Student: A phenylalanine lies at the heart of this site on tRNA lysidine(34) synthetase TilS, from a Chloroflexota bacterium. The target sequence is: MTEAPRERVPAEPVRIAVPGETSLPCWHVTARVIAGAADASPGAFVAHFDAARLGTCLFVRRRRTGDRFRPLGMSGEKKLQDFMVDARIPAAHRDEVPIVCSESQIAWVVGWRIDDRMKVSPDTRAVLRLEFSPE

The starting minibinder, 91 residues long, is: MELSKEERKELKRAAHEYFNEIAASLGGLQIGKFKDIQREILKELGLKPPEKEESPYKIHAKAVDELAKYLANPENLKKFKEAAEKVLKKQ

Predicted starting complex, target first:
Amino acid sequence: MTEAPRERVPAEPVRIAVPGETSLPCWHVTARVIAGAADASPGAFVAHFDAARLGTCLFVRRRRTGDRFRPLGMSGEKKLQDFMVDARIPAAHRDEVPIVCSESQIAWVVGWRIDDRMKVSPDTRAVLRLEFSPE
Amino acid sequence: MELSKEERKELKRAAHEYFNEIAASLGGLQIGKFKDIQREILKELGLKPPEKEESPYKIHAKAVDELAKYLANPENLKKFKEAAEKVLKKQ
């Protein structure tokens, strides 16, 4: 099988700078820590997280068999594969979805949903803002 | 209307930010639906939208490129904001 000339999302995890900027083949990733309240409405390519819960050891990678996360608004984990089917993400596009993860769990299915456990809440003291922009 | 490499990069960054602001105004609309809004804004401006069957990530990248070129003329910012407002009222 011949792959595209350039991978859209790396198969092996790439550590992202937090705070800071990271260049990926198709994406520029910006991570900032914001004291105080963040806006309540992140964009399609911007997500806000409770900085203390998510931490700063973060990676971007392609989906893997067996991936699970708790989509924002849900009470339990589900398989990433099932999330993508339910969200109607075409099979041909699923490998190009960037996955942001910590060492232990998925934090963000970029463009679609964050993990509910990392969401900003009334007791959040600092917000981690992640942004993906096209290169 | 000739632009330096740096000016093109700045316009692309601005275009991306404008689209992010629109998505934020819609409550963080996920890209599967947001791509349709981007395509409609381009149509409203008389620009050719990316093909509907392309991935949402490719659609976003192309929409950013098209808007960046359109905004190379500063007078077009007002037209873009008007087009975006018109499209958003239909949501």
């Amino acid at each position: 099988m011949t792959e595209a000339p350039r991978e859209r999302v790396p198969a092996e995890p790439v550590r992202i700078a937090v705070p800071g900027e990271t260049s990926l083949p198709c994406w520029h990733v910006t991570a900032r820590v914001i004291a105080g309240a963040a806006d309540a409405s992140p964009g399609a390519f911007v997500a806000h997280f409770d900085a203390a819960r998510l931490g700063t050891c973060l990676f971007v990678r392609r989906r893997r068999t067996g991936d699970r996360f708790r989509p924002l608004g849900m009470s339990g984990e589900k398989k990433l594969q099932d999330f993508m089917v339910d969200a109607r993400i075409p099979a041909a596009h699923r490998d190009e979805v960037p996955i942001v993860c910590s060492e232990s769990q998925i934090a963000w299915v970029v463009g679609w949903r964050i993990d509910d456990r990392m969401k900003v809440s009334p007791d959040t003291r600092a917000v981690l803002r992640l942004e993906f922009s096209p290169e | 209307m000739e632009l330096s490499k740096e000016e093109r990069k700045e316009l692309k960054r601005a275009a991306h930010e404008y689209f992010n602001e629109i998505a934020a105004s819609l409550g963080g609309l996920q890209i599967g639906k947001f791509k349709d809004i981007q395509r409609e804004i381009l149509k409203e401006l008389g620009l050719k939208p990316p093909e509907k069957e392309e991935s949402p990530y490719k659609i976003h990248a192309k929409a950013v490129d098209e808007l960046a070129k359109y905004l190379a003329n500063p007078e077009n910012l007002k037209k873009f904001k008007e087009a975006a407002e018109k499209v958003l009222k239909k949501q």

How do they meet?

Tutor: All structures and outcomes here are computed predictions, untested by experiment. That phenylalanine, the target's Phe45, touches three binder helices: through His16 on the first, Ile31 on the second, and Tyr57 and His60 on the third.

Student: Gain, loss or no change from the binder changes G27S and E53L?

Tutor: No change is predicted, so the starting design remains the parent sequence. Both sit in loops. Position 27 has no lasting target contact either way, and position 53 only grazes target His93.

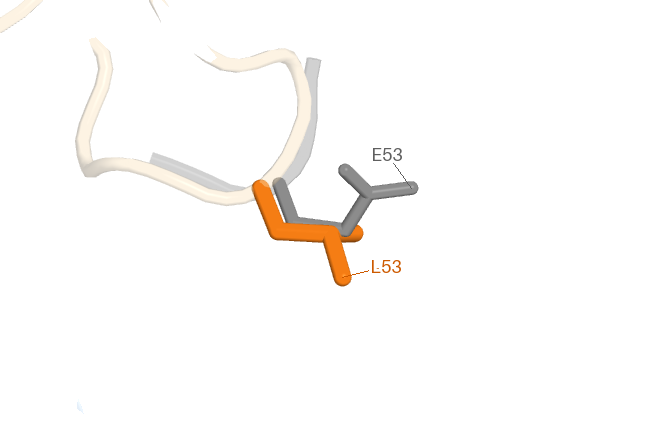
E53L, with the old side chain gray and the new one orange; target residues, blue in close-ups, are too distant to appear. In every panel, a dashed line is a polar contact in that particular model; the text goes by what most predictions agree on, which may be fewer bonds.

Student: Is the L29R, K58Y mutant predicted to bind more strongly?

Tutor: No, it appears to bind more weakly. Tyr58 removes a positive charge near target Arg8 but only brushes the target, as does Arg29 in its loop. Binder His16 and Ile31 lose hydrogen bonds to the target backbone, which may account for the loss.

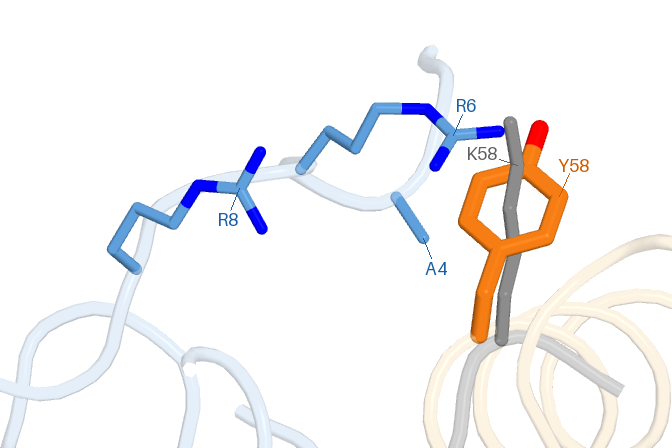
K58Y with target Ala4, Arg6 and Arg8.

Student: True or false: N20P with Y57Q weakens predicted binding.

Tutor: True, greatly, and the binder can no longer be placed reliably. Its Tyr57 normally nestles among target Trp27, Phe45, Glu96, Val97 and Pro98, hydrogen bonding to Trp112 and the Val110 backbone. Glutamine probably cannot fill that space. Proline may also distort helix 1, and cannot make Asn20's hydrogen bond to target Glu131.

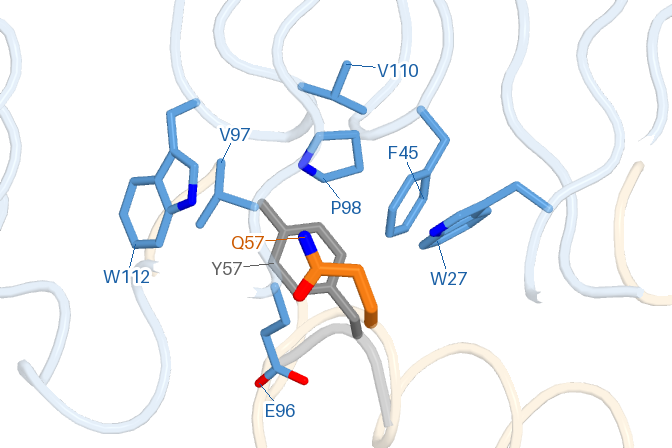
Y57Q laid onto the parent's pose, with target Trp27, Phe45, Glu96, Val97, Pro98, Val110 and Trp112.

Student: Gain, loss or no change from N20Q and E54Y?

Tutor: No change in predicted binding. Gln20 trades the bond to target Glu131 for bonds to the backbone of Ala44 and Phe45, apparently an even exchange. Binder loop position 54 still just skims target His93.

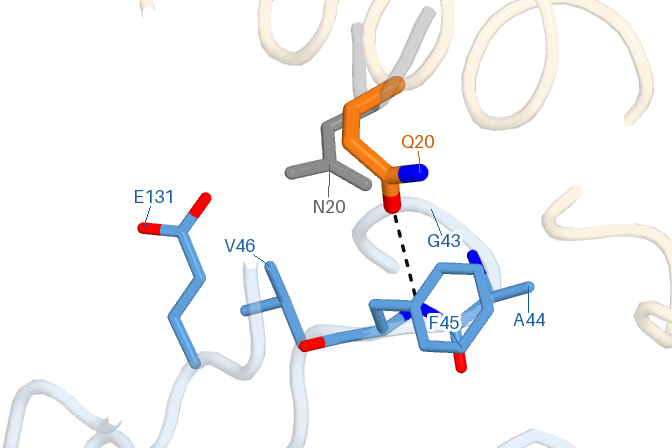
N20Q with target Ala44, Phe45 and Glu131.

Student: Is the I31L, E54D mutant expected to bind more strongly?

Tutor: No, it appears comparable. Leucine, the same size as isoleucine, covers the same target residues, Phe45, Gly111 and Trp112, although the backbone hydrogen bond to Gly111 goes. Binder Asp54 stays peripheral.

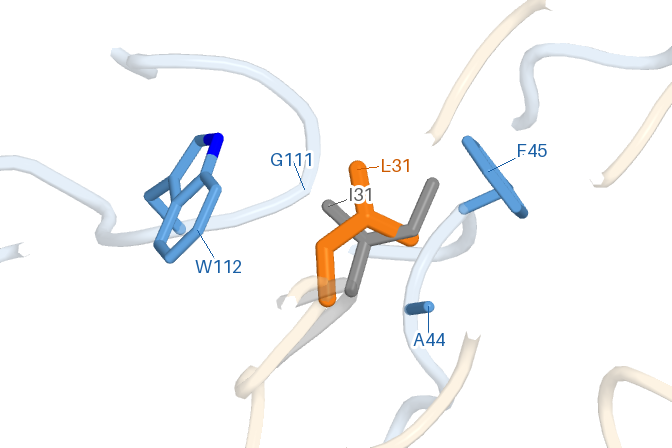
I31L with target Phe45, Gly111 and Trp112.

Student: True or false: A24F with I31D makes a weaker binder.

Tutor: True, it is predicted to be far weaker, with no dependable bound arrangement. Aspartate would put a charge against the target's Phe45 and Trp112, where shedding water is costly. Phenylalanine may also crowd the spot where binder Ala24 meets target Ser41.

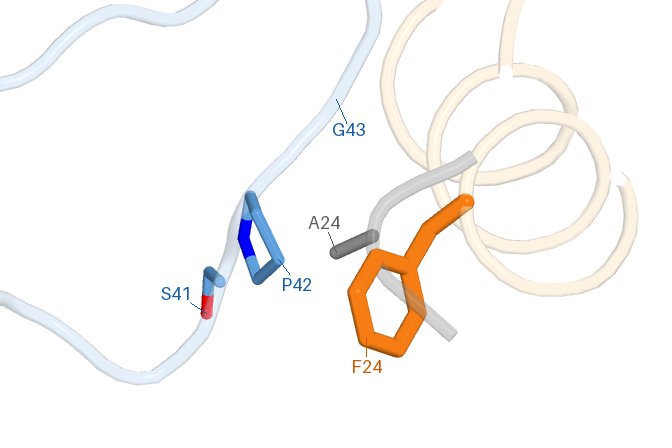
A24F with target Ser41, Pro42 and Gly43.

Student: Gain, loss or no change from Q30N and I31A?

Tutor: A predicted gain, and this becomes the parent sequence. Loop residue Asn30 still rests on target Trp112. Ala31 lets go of that ring but keeps target Phe45 and the backbone bond to Gly111. Shorter side chains may let the binder settle better, since its His60 now reaches target Trp27, though neither change can claim the credit alone.

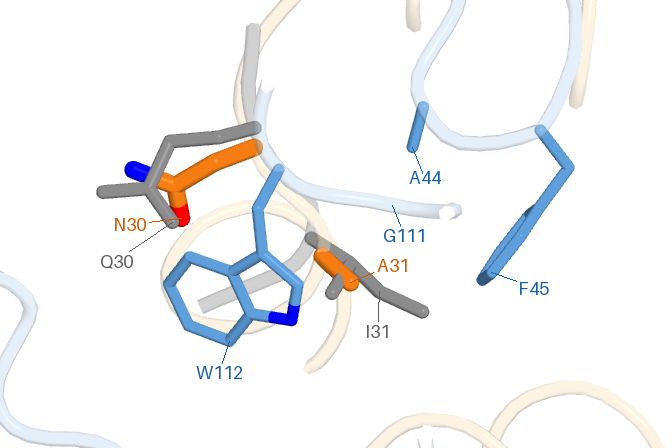
I31A and Q30N with target Phe45, Gly111 and Trp112.

Student: Is the L29D, H60N mutant predicted to bind more tightly?

Tutor: No, far more weakly. Binder His60 lies against target Trp27, Phe45 and Pro134, whereas asparagine holds none of them, suggesting that a ring matters here. Asp29 loses leucine's light touch on the target, and binder Ala23, Asn30 and Ala31 also lose contacts.

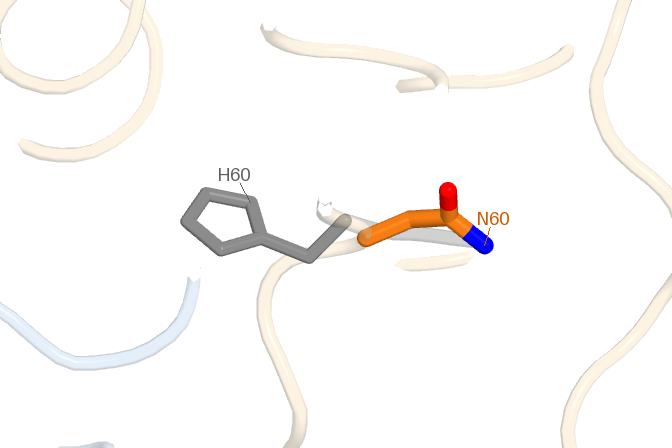
H60N, with the old binder laid onto the new pose and no target residue near enough to draw.

Student: True or false: A24M with P56Y weakens modelled binding.

Tutor: True. Met24 adds target Pro42, and Tyr56, on helix 3, reaches target Pro90 and Trp112. But binder Tyr57 shifts away from target Phe45, Glu96 and Val97, which probably costs more than the new contacts supply.

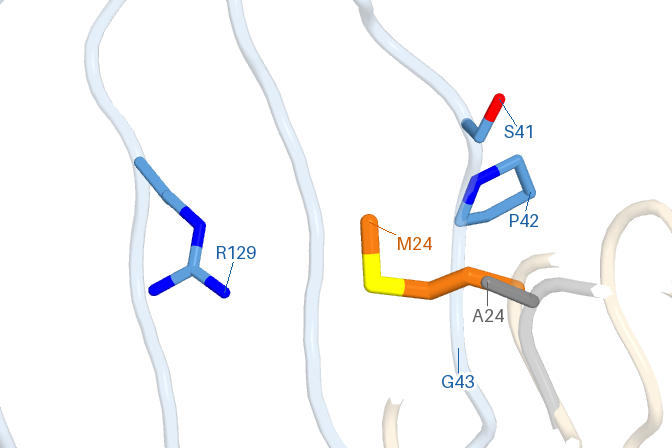
A24M with target Ser41, Pro42, Gly43 and Arg129.

Student: Gain, loss or no change from F34L and K58R?

Tutor: A computed gain, and both join the parent sequence. Arg58 still lies against target Arg8, despite their like charges, and adds a salt bridge to Glu96. On helix 2, Leu34 meets target Phe45 where phenylalanine met Ala44. Either the charge pairing or the nonpolar fit could be responsible.

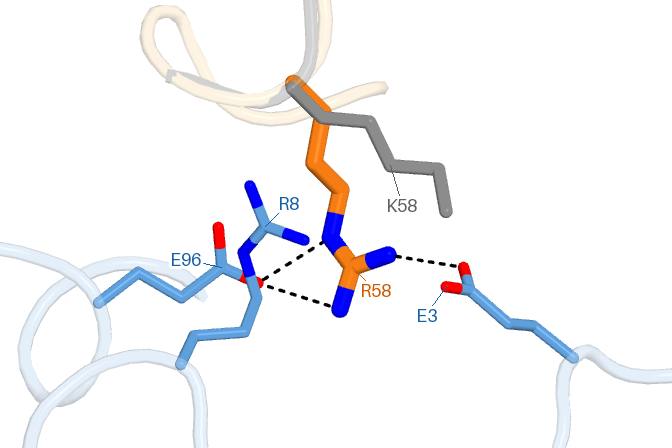
K58R with target Glu3, Arg8 and Glu96.

Student: Is the E17K, N20Y mutant predicted to bind more strongly?

Tutor: No, it looks comparable. Tyr20 gives up target Glu131, instead bonding to the Ser41 backbone and leaning on Gly43 and Val46. Position 17, also on helix 1, finds no lasting partner with either charge.

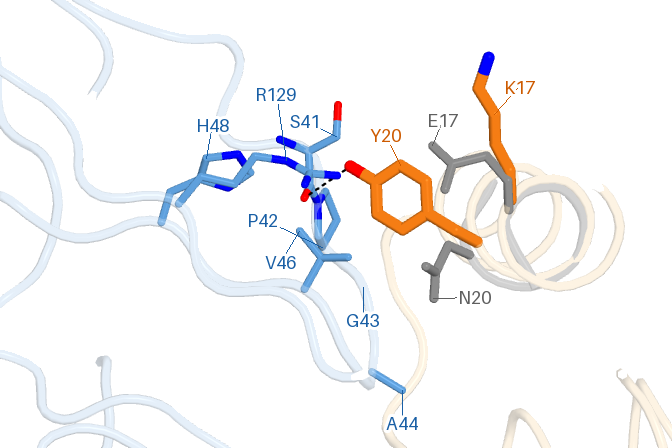
N20Y and E17K with target Ser41, Gly43, Val46 and Arg129.

Student: True or false: H16S with L26Q makes a weaker binder.

Tutor: False, it is predicted to be stronger and becomes the parent sequence. Ser16 loses histidine's hydrogen bond to target Glu131 and its packing against Phe45, Ser133 and Pro134, while position 26 stays off the interface. However, binder Arg13 now engages target His28, and binder Asn20 bonds to the target's Ala44 backbone. Perhaps a smaller side chain lets helix 1 reseat, but the two changes are not separated.

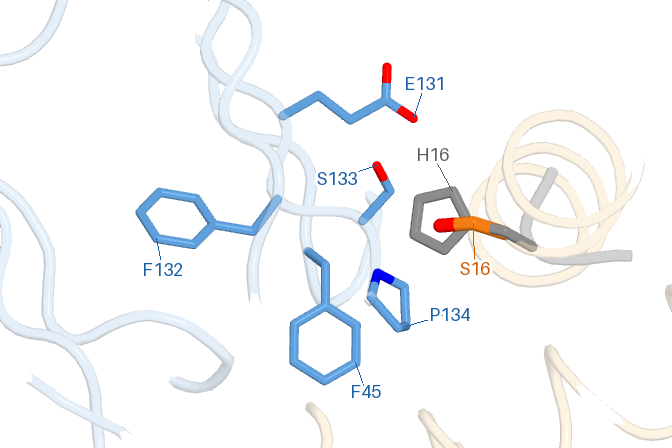
H16S with target Phe45, Glu131, Ser133 and Pro134.

Student: Gain, loss or no change from A31L and S55T?

Tutor: A predicted loss. Loop residue Thr55 keeps serine's contacts with target His93 and Glu96. Leu31 adds target Trp112, but binder Leu34 comes away from target Ala44 and Phe45. Bulk at position 31 may prop helix 2 off the surface.

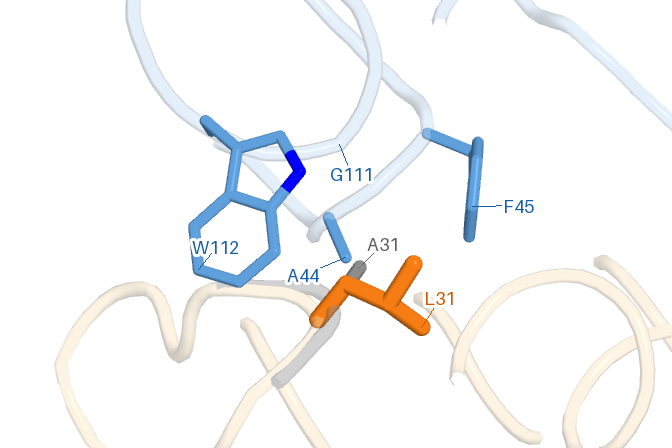
A31L with target Ala44, Phe45, Gly111 and Trp112.

Student: Is the E17N, H60F mutant expected to bind more strongly?

Tutor: No, about equally. Phe60 meets target Trp27, Phe45 and Pro134 just as histidine does, consistent with either flat ring suiting this patch. Asn17 removes a negative charge near target Glu131 without evident benefit.

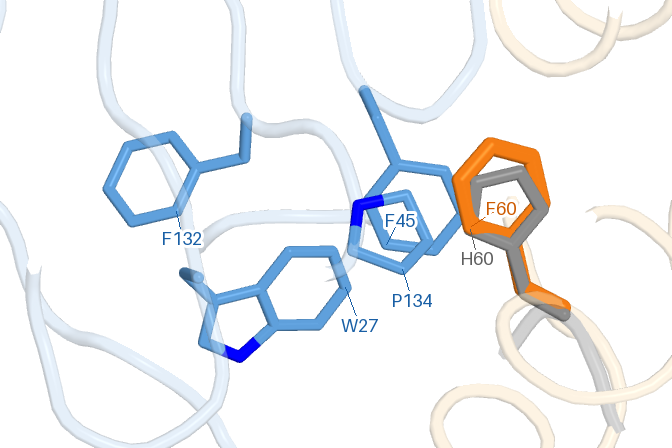
H60F with target Trp27, Phe45, Phe132 and Pro134.

Student: True or false: S55R with A61S weakens predicted binding.

Tutor: True. Arg55 forms salt bridges with target Glu7 and Glu96 but leaves His93, and binder Arg58 loses its hold on target Glu3 and Arg8. The binder's arginines may compete for room. On helix 3, the more polar Ser61 also loosens alanine's contact with target Pro134.

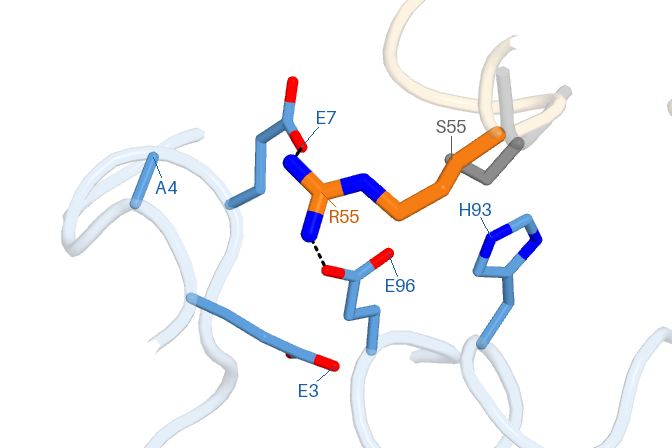
S55R with target Glu3, Glu7, His93 and Glu96.

Student: Gain, loss or no change from K12Y and A24P?

Tutor: A large predicted loss, leaving no trustworthy placement to inspect. In the parent sequence, Lys12 bonds to the backbone of target Glu135 and Ala24 touches target Ser41. Tyrosine may forfeit that bond, and proline, lacking a backbone amide hydrogen, may disrupt helix 1.

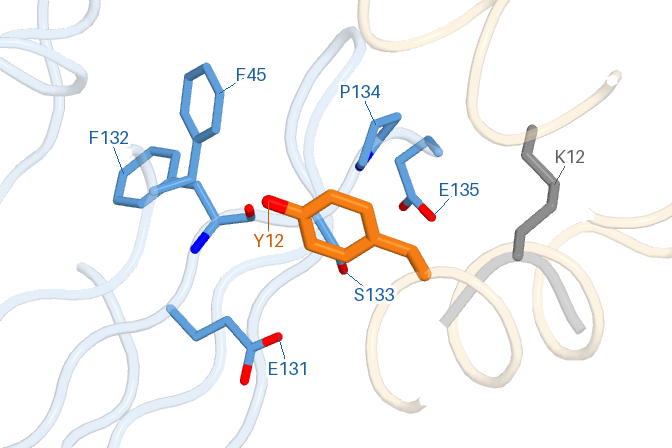
K12Y laid onto the parent's pose, with target Ser133, Pro134 and Glu135.

Student: Is the A31F, G32E mutant predicted to bind more strongly?

Tutor: No, much more weakly. Both new helix 2 side chains reach target Trp112, yet binder Asn20 loses its bond to target Ala44, and binder Arg58 its links to target Glu3 and Glu96. Again, local bulk seems to disturb distant contacts.

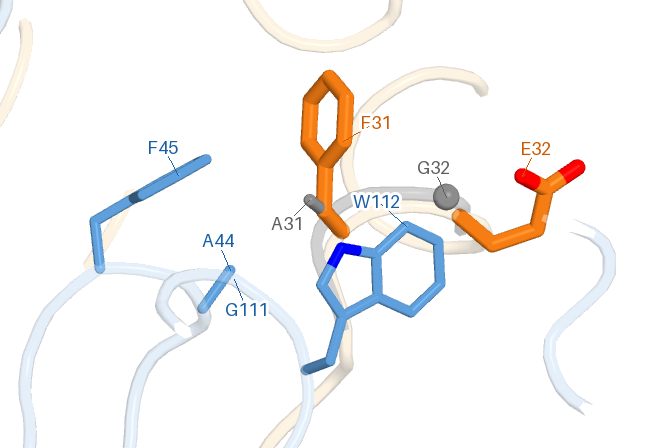
A31F and G32E with target Phe45, Gly111 and Trp112.

Student: True or false: K9R with E17R makes a weaker binder.

Tutor: False; predicted binding barely shifts. Position 9 on helix 1 stays clear of the target. Arg17 replaces a like charge near target Glu131 but hardly reaches it, forming no salt bridge.

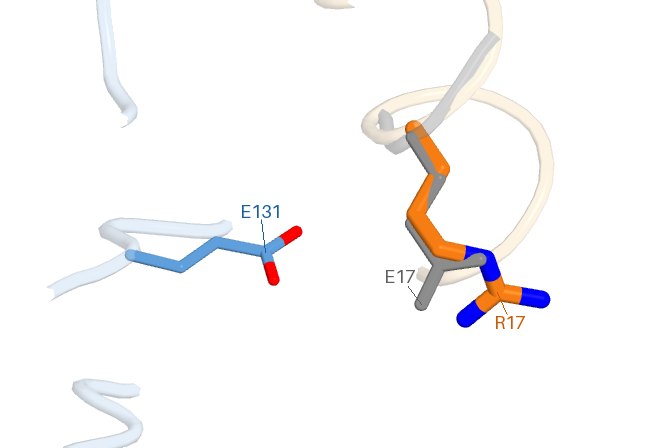
E17R with target Glu131.

Student: Which design comes out best overall?

Tutor: The parent sequence carrying H16S, L26Q, Q30N, I31A, F34L and K58R. It is predicted to bind far better than the start, with a confidently modelled interface. Its sequence is: MELSKEERKELKRAASEYFNEIAASQGGLNAGKLKDIQREILKELGLKPPEKEESPYRIHAKAVDELAKYLANPENLKKFKEAAEKVLKKQ

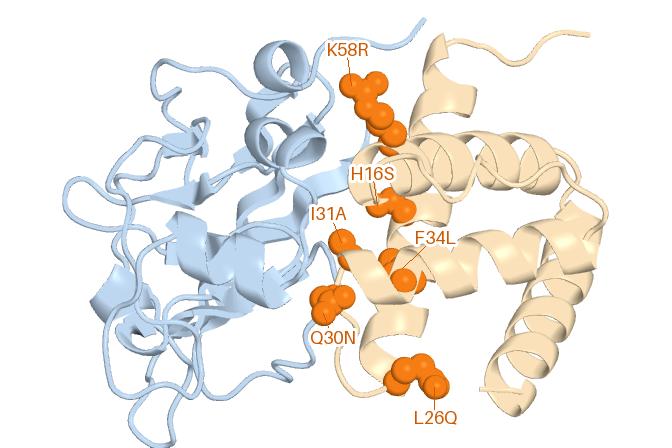
The final complex, target pale blue and binder pale orange, with side chains that differ from the start as orange spheres.

Student: So what does this target want from a binder?

Tutor: The changes come in pairs, so individual preferences are inferences. The predictions favor covering target Phe45 and its neighbors with the binder's Tyr57, a ring such as histidine or phenylalanine at 60, a small alanine at 31 and leucine at 34. Around that core, they favor binder Ser55 and Arg58 pairing with target Glu96, binder Asn30 against target Trp112, and binder Ala61 against target Pro134. On helix 1, they favor small residues at 16 and 24, with Lys12, Arg13 and an adaptable position 20 supplying hydrogen bonds.

They disfavor bulk or charge at 31, replacing the rings at 57 and 60 with amides, and prolines within helix 1. A larger side chain that gains a contact is a poor bargain if it unseats the residues already holding the target.